User: The target is a DUF3558 domain-containing protein from Rhodococcus.

Target sequence: MSRHSYRKPLIAATIALAATLTACGEPSTENGAGGTLTTPNKNEGLFDPCSIPDDALAAAGLDPATEDAGFFGVQRTGWEVCGWTGSWFFIDVLSTSHTFDDVKNNPANTDLAPVDLPGREAVSFRHVSDDDAEVCDVAFPSSSGTITVRSYKKGSEAAEESLCELALDYAHTFDEHLPR

Starting minibinder: NKKKRKTLDYLNSKLILAQVDASNDKFSKEEYEEFVDKLKAFLEKSEELSEEIKKSILERFYDIVKDSIQ

The two are predicted to dock like this:
């Protein structure tokens, strides 16, 4: 409804309206004395990976114009996801409220191996459901849960390196933009 | 063609994401329905894909997540 043209009935006019709705004559006082609480965002406190700057994405060989939040713009409760297209691969960064132990102990995650990401305790892993080894994740803890850098190959392309090495390379490259 | 291949590569990456994500947390019915609506909206704009292919993609998405829907 409020897509583009909005009925601003009373931008400059104050009318002692009989209208009981607050939309048309509602004064907004911005004095900071808030007695009204907003509904909590269910992903409040999670790092938003779409905040990684366009310049950092482009310098890393990702196309900022391909930025895609979650599943066609939809995030699941407890997960903030953003993704970008590279030359032969896609990169996702995932931020979840699940702990690092939750991630490591999830039976859907397999082939866990420690990886070298300075200043972070990090593991790479695959997925039980990924029979063709099309995805690799590198995950590490953060103040709000767990951050994961995920790589996967475009189906029409030949892989130019290991997907796990690719995910680790992007974890290194994005490190300064990722929370501790 | 090249546009069709790019679209299928991208859709496949989203189906893989859904498959992995379904193994992490159960989908509420509301989340599932919202994902389906968004996928359908994307497919409707994908004029390079046949209606048969679009139907197949929706069926693959359901098959991927069906056991994870609460």
């Amino acid at each position: 409804m409020s897509r583009h043209s909005y009925r601003k009935p009373l931008i400059a006019a104050t009318i002692a309206l009989a209208a009981t709705l607050t939309a048309c004559g509602e004064p907004s006082t911005e004095n900071g004395a808030g007695g009204t609480l907003t509904t909590p965002n269910k992903n409040e406190g999670l790092f938003d990976p779409c905040s990684i700057p366009d310049d950092a994405l482009a310098a890393a060989g990702l196309d900022p114009a391909t930025e895609d939040a979650g599943f066609f713009g939809v995030q699941r409760t407890g997960w903030e996801v953003c993704g970008w297209t590279g030359s032969w691969f896609f990169i996702d960064v995932l931020s979840t409220s699940h702990t690092f132990d939750d991630v490591k102990n999830n039976p859907a995650n397999t082939d866990l191996a420690p990886v070298d990401l300075p200043g972070r305790e990090a593991v790479s892993f695959r997925h039980v459901s990924d029979d063709d080894a099309e995805v690799c994740d590198v995950a590490f803890p953060s103040s709000s849960g767990t951050i994961t850098v995920r790589s996967y190959k475009k189906g029409s392309e030949a892989a130019e390196e290991s997907l796990c090495e690719l995910a680790l390379d992007y974890a290194h490259t994005f490190d300064e933009h990722l929370p501790r | 063609n090249k546009k069709k291949r790019k679209t299928l590569d991208y859709l496949n990456s989203k189906l893989i994401l859904a498959q992995v994500d379904a193994s992490n947390d159960k989908f509420s019915k509301e989340e599932y329905e919202e994902f389906v609506d968004k996928l359908k909206a994307f497919l409707e704009k994908s004029e390079e894909l046949s209606e048969e292919i679009k139907k197949s993609i929706l069926e693959r998405f359901y098959d991927i997540v069906k056991d994870s829907i609460q």

All structures and binding effects discussed here come from computation rather than experiment.

The first mutant carries L17→N, D25→Y and F61→W. Binder L17 only grazes the target, D25 hydrogen-bonds to target R76, W79 and H98, and F61 rests on target F71. What happens?

Advisor: Predicted affinity decreases, so the starting design remains the parent. N17 gains hydrogen bonds to target D92, R150 and Y152. However, Y25 merely lies against W79 and H98, and W61 makes no lasting contact. Those losses may outweigh the new bonds.

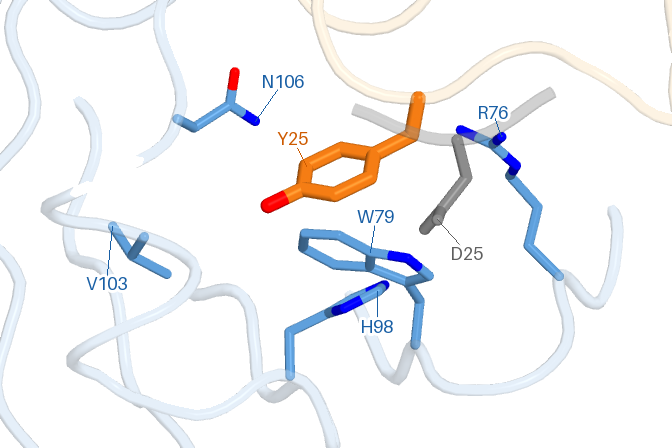
D25→Y near target R76, W79 and H98, with the old side chain gray, the new one orange and target residues blue. Each close-up shows one of several predicted models, with close polar atoms joined by dashes; some don't hold up in repeat predictions, and the text doesn't count them.

User: What about D9→Y, Y10→L and F61→V? D9 hydrogen-bonds to target G155 and S156, Y10 bonds to target D68 and touches F72, and F61 meets F71.

Advisor: There is a large decrease in predicted affinity. The binder shifts, with Y9 only leaning on S156, L10 moving to target F90 and V61 losing F71. Removing aspartate's grip on the target loop is a plausible cause, though the mutations cannot be separated.

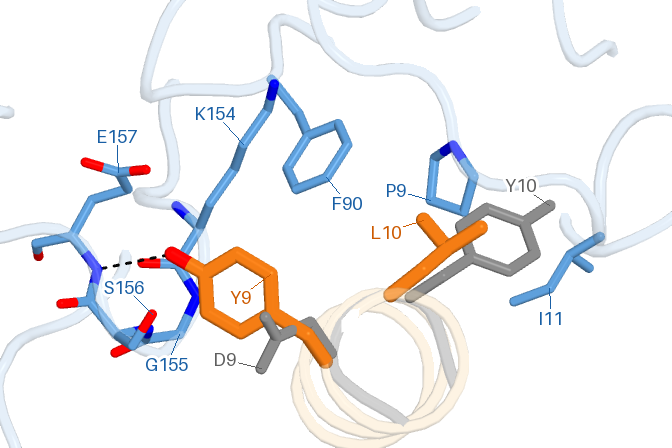
D9→Y and Y10→L near target F90, G155 and S156, with the old binder overlaid on the new pose.

User: Next come A22→E and K38→P. A22 brushes target R76, while K38, in the binder's second helix, lies against target V74.

Advisor: Predicted affinity is essentially unchanged, and the parent stays. The binder repositions, with E22 skimming target A108 and P38 touching F72, and binder E31 loses its salt bridge to R76. Proline usually strains a helix, and the contacts do not explain why it is tolerated.

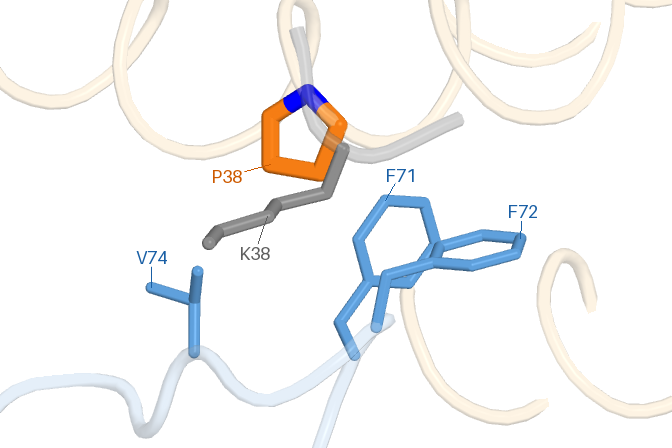
K38→P beside target F71, F72 and V74.

User: How do S13→A and D25→N fare? S13 sits against target F90 and Y152, and D25 bonds to target W79 and H98 from a binder loop.

Advisor: They decrease predicted affinity. Although the pose moves, A13 keeps the same neighbors. N25 retains the backbone bond to target R76 but loses W79 and H98. Asparagine is nearly the same shape as aspartate, which suggests that the charged carboxylate matters as a hydrogen-bond acceptor.

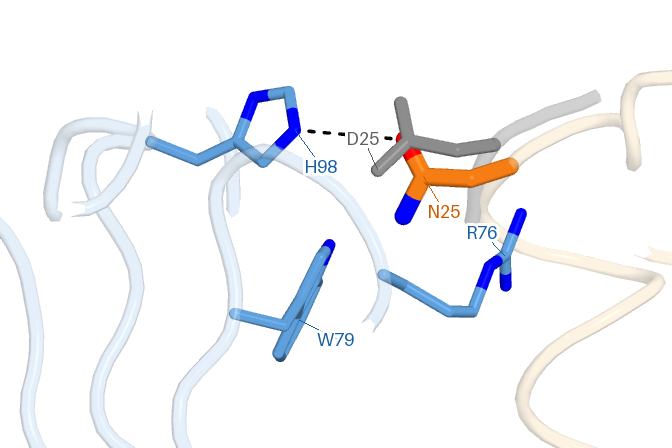
D25→N beside target R76, W79 and H98.

User: Suppose D9→Y is paired with K26→E. D9 holds the target loop from K154 to S156, and the backbone of K26 bonds to target R76.

Advisor: Predicted affinity decreases here too. Y9 bonds to the K154 backbone but gives up the bonds to G155 and S156, while E26 hardly reaches R76. A bulky ring probably fits this loop less well than a compact acceptor, though either mutation could be responsible.

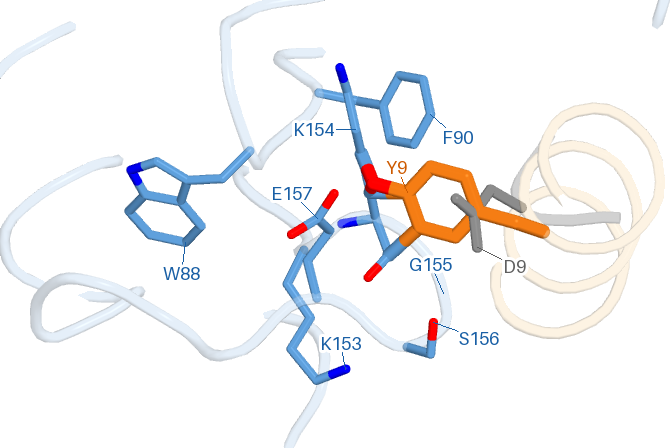
D9→Y near target K154, G155 and S156.

User: And Y10→I with F35→M? Y10 hydrogen-bonds to target D68 and touches F72, and F35 covers target F71, V74 and R76.

Advisor: Predicted affinity increases greatly, and this mutant becomes the parent. I10 keeps F72 without the D68 bond, and M35 keeps F71 and V74 but leaves R76. Binder D21 gains a salt bridge to R76, and L17 settles against target R150 and Y152. Slimmer hydrophobic side chains may let the helices seat better, but neither mutation can be credited alone.

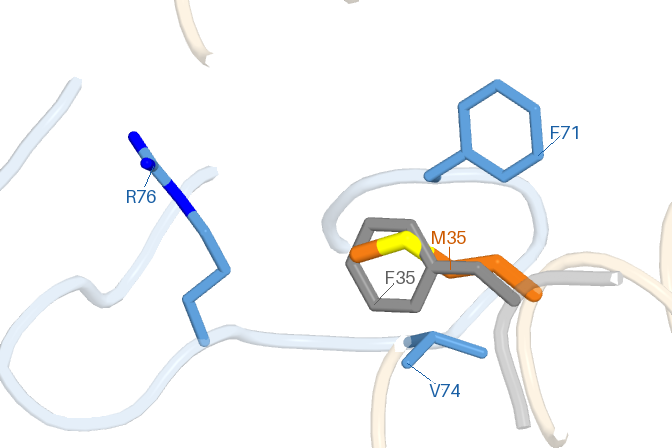
F35→M beside target F71, V74 and R76.

User: On that parent, what do S13→F, D25→N and K26→G do? S13 contacts target F90 and Y152, D25 bonds to target R76, W79 and H98, and K26 now just skirts R76.

Advisor: The result is a decrease in predicted affinity. F13 keeps both aromatic neighbors and the G26 backbone bonds to R76, but N25 makes only glancing contact. The missing aspartate bonds are again a likely cost, so this says little about F13 itself.

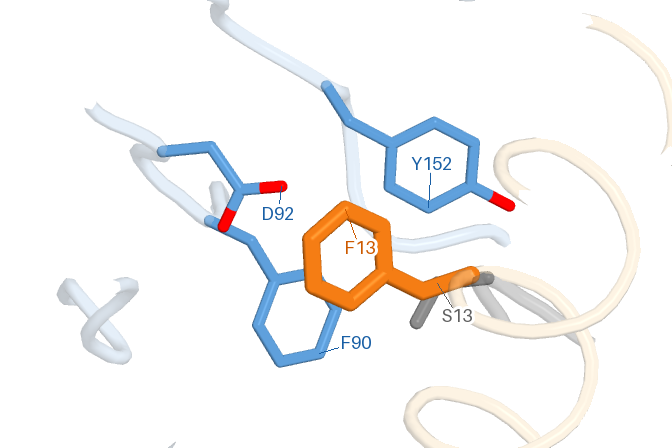
S13→F beside target F90, D92 and Y152.

User: Consider I10→L and L17→E. I10 touches target F72, and L17 lies against target R150 and Y152.

Advisor: Predicted affinity holds about level, so neither is kept. L10 leaves F72 and only brushes target F90. E17 still meets Y152 but brings its negative charge close to target D92. New contacts, such as binder I16 with Y152 and binder V20 with R150, may offset that repulsion.

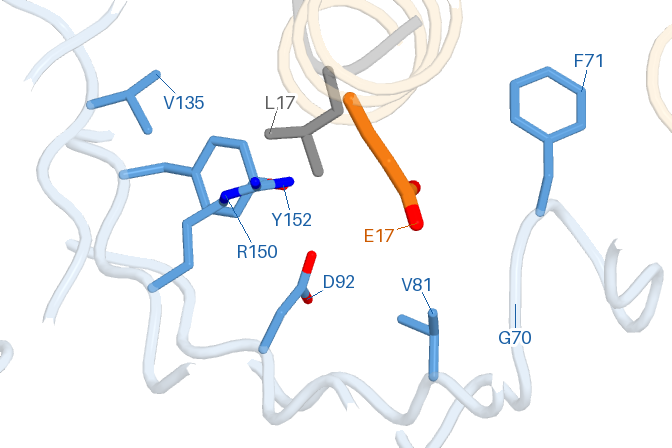
L17→E near target D92, R150 and Y152.

User: What follows from L17→R and E31→P? L17 contacts target R150 and Y152. E31, in the second helix, bonds to target T77, touches R76 and forms a salt bridge with target K42.

Advisor: Predicted affinity decreases sharply. In a shifted pose, R17 forms salt bridges with target D68 and D92, while P31 loses the glutamate's partners and just grazes target V74. The lost bonds, proline's effect on the helix or the displacement could each outweigh the new charge pairs.

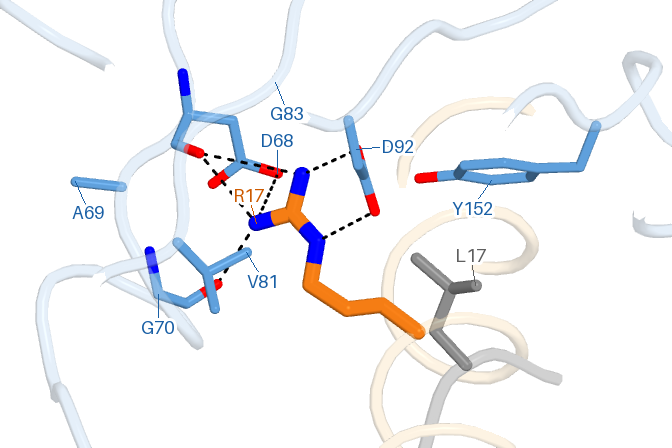
L17→R near target D68, G70, V81 and D92.

User: Now take D9→L and N24→Y. D9 bonds to target G155 and S156, and N24 to target R76 and N106.

Advisor: This pair brings a large decrease in predicted affinity. Y24 spreads over target W79, H98, V103 and N106 and bonds to N109, but the binder moves and its L17 leaves R150 and Y152. L9 touches target F90 and K154, yet its side chain cannot hydrogen-bond. As with tyrosine there, losing the loop bonds probably contributes.

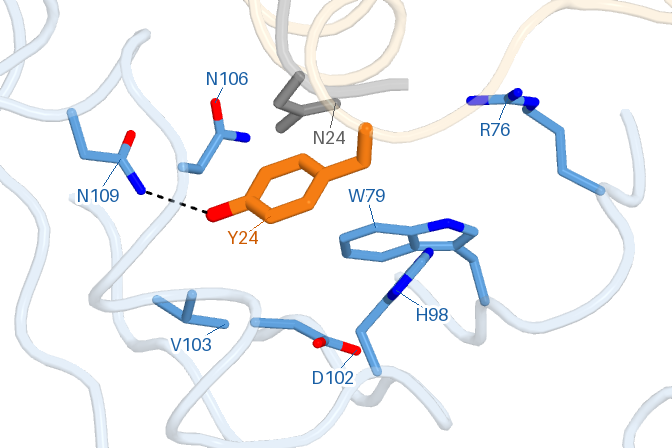
N24→Y near target W79, H98, N106 and N109.

User: What about F27→Q and F42→M? Binder F27 rests against target R76, and binder F42 against target F72.

Advisor: Predicted affinity scarcely moves, and the parent is retained. Q27 largely lets go of R76, while M42 preserves the F72 contact and binder N24 picks up target W79. Neither ring appears essential, and methionine seems to supply enough hydrophobic surface for F72.

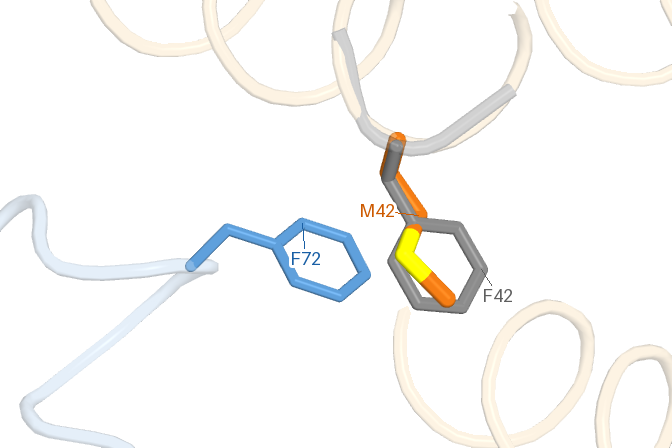
F42→M beside target F72.

User: Another mutant has L17→D and L39→K. L17 lies on target R150 and Y152, and L39 on target F71 and F72.

Advisor: Predicted affinity decreases steeply, and no reliable bound arrangement emerges, so any explanation is tentative. Lysine would put a charge against the phenylalanines, and aspartate could repel target D92. Since glutamate at 17 is tolerated in another mutant, acidity there seems an incomplete explanation.

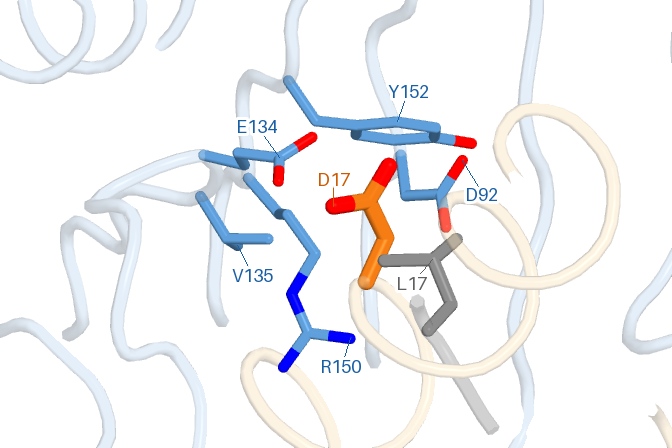
L17→D near target D92, R150 and Y152, with the mutant overlaid on the parent's pose.

User: How about L17→W, V20→Y and M35→I? L17 touches target R150 and Y152, V20 meets target H127, and M35 contacts target F71 and V74.

Advisor: They leave predicted affinity about the same and are not carried forward. W17 turns to target F71 and R76, Y20 extends over H127, V135 and R150, and I35 keeps methionine's partners. Binder D21 loses its salt bridge to R150, so added surface may simply balance lost polar contacts.

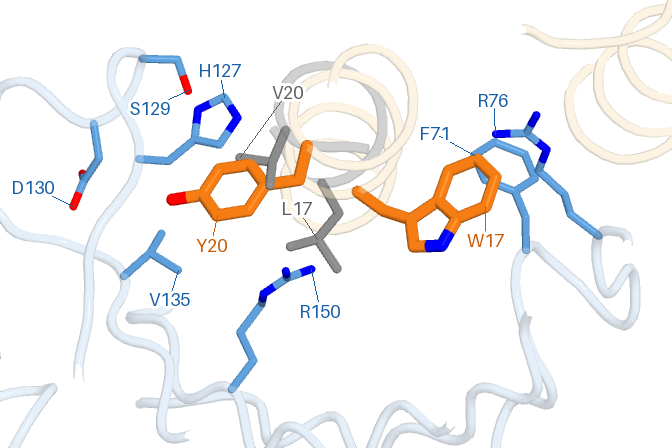
V20→Y and L17→W near target F71, R76, H127 and R150.

User: Then there are S13→F, I16→A and D21→Y. S13 contacts target F90 and Y152, I16 touches target E134, and D21 forms salt bridges with target R76 and R150.

Advisor: Predicted affinity increases, making this the new parent. The pose adjusts, with F13 covering target F90, D92 and Y152, A16 meeting Y152, and Y21 fitting against R76, W79 and V81. Broad aromatic contact apparently more than replaces the salt bridges, perhaps with alanine making room. F13 also appears in a mutant with lower predicted affinity, so the credit belongs to the combination.

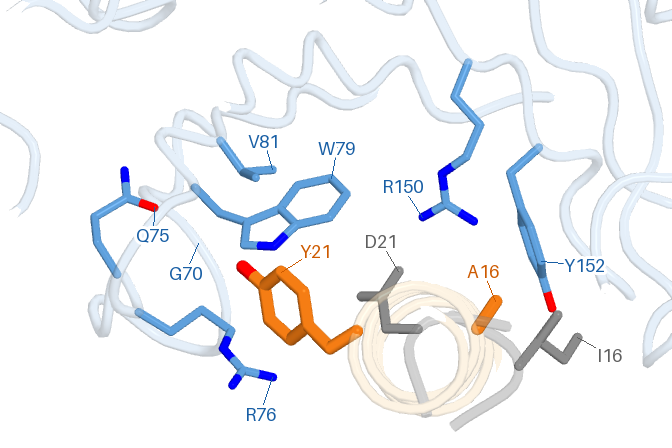
D21→Y and I16→A near target R76, W79, V81 and Y152.

User: From there, what do K14→R, Y21→K and D25→T do? K14 forms a salt bridge with target D68, bonds to the G70 backbone and lies along F71 and F72. Y21 contacts target R76, W79 and V81, and D25 bonds to W79 and H98.

Advisor: A large decrease in predicted affinity follows, with no dependable placement of the binder. Arginine may not fit lysine's niche, K21 would bring positive charge near R76, and threonine lacks aspartate's carboxylate. Which matters most is unclear.

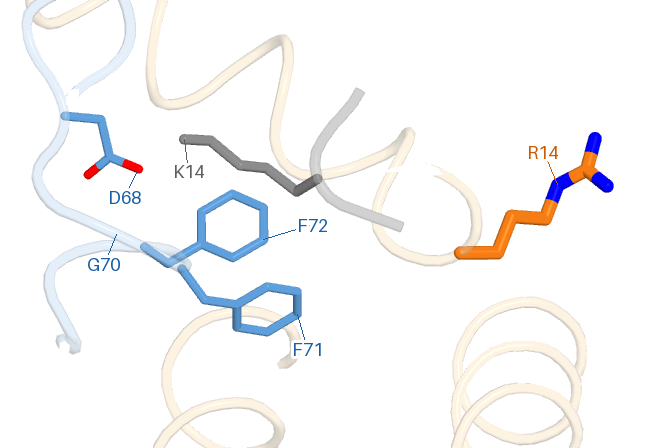
K14→R near target D68, G70, F71 and F72, with the mutant overlaid on the parent's pose.

User: And Q19→K with L39→I? Q19 touches target S129, and L39 sits against target F71 and F72.

Advisor: There is no real change in predicted affinity, so the parent stands. K19 only skims target H127 and S129, suggesting that this contact matters little. I39 keeps both phenylalanines, consistent with a need for hydrophobic character more than an exact shape.

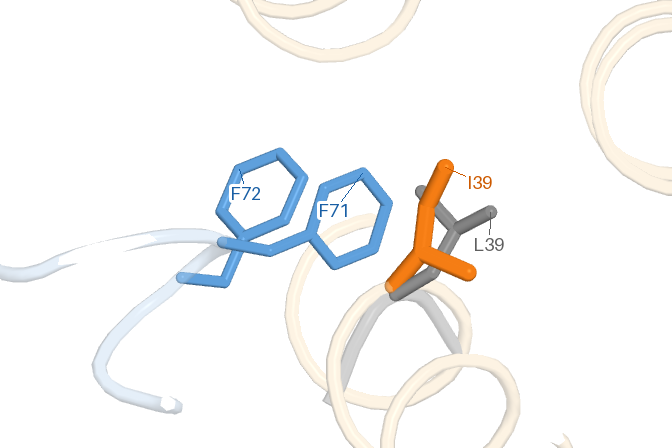
L39→I beside target F71 and F72.

User: Which design is best overall, and what does this target want?

Advisor: The best carries Y10→I, F35→M, S13→F, I16→A and D21→Y. Its modelled interface is confident, and its predicted affinity is far above the starting design's.

Final sequence: NKKKRKTLDILNFKLALAQVYASNDKFSKEEYEEMVDKLKAFLEKSEELSEEIKKSILERFYDIVKDSIQ

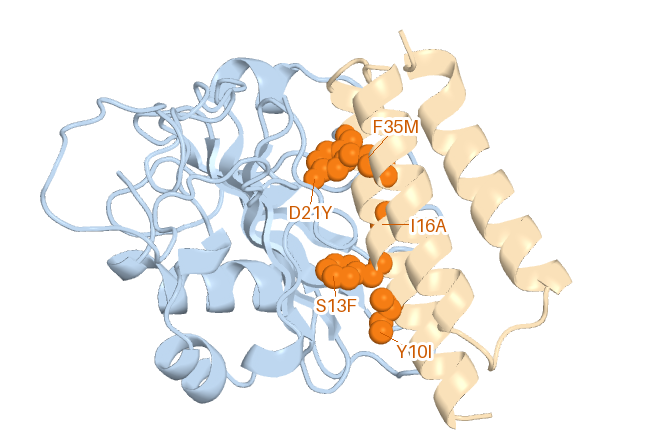
The whole final complex, with the target pale blue, the binder pale orange and side chains that differ from the start as orange spheres.

The predictions favor aspartate at binder position 9, bonding to target G155 and S156, and at 25, bonding to target W79 and H98. Every mutant replacing either has lower predicted affinity, though each carries other mutations too. Binder K14 and E31 also look worth keeping, for their links to target D68 and to R76 and T77, respectively.

Between the aspartates, the favored combination puts aromatic rings at binder 13, against target F90 and Y152, and at 21, against target R76, W79 and V81, with a small residue at 16. Binder 10 suits an aliphatic side chain, and 35, 39 and 42 suit hydrophobic ones facing target F71 and F72. Binder 17 accepts some variety, but no replacement tried comes with a predicted gain.

The predictions argue against trading the aspartates' bonds for bulk and, more tentatively, against lysine at binder 21 or 39 and proline at 31. Extra hydrogen bonds or salt bridges offer no assured benefit when established contacts are lost along the way.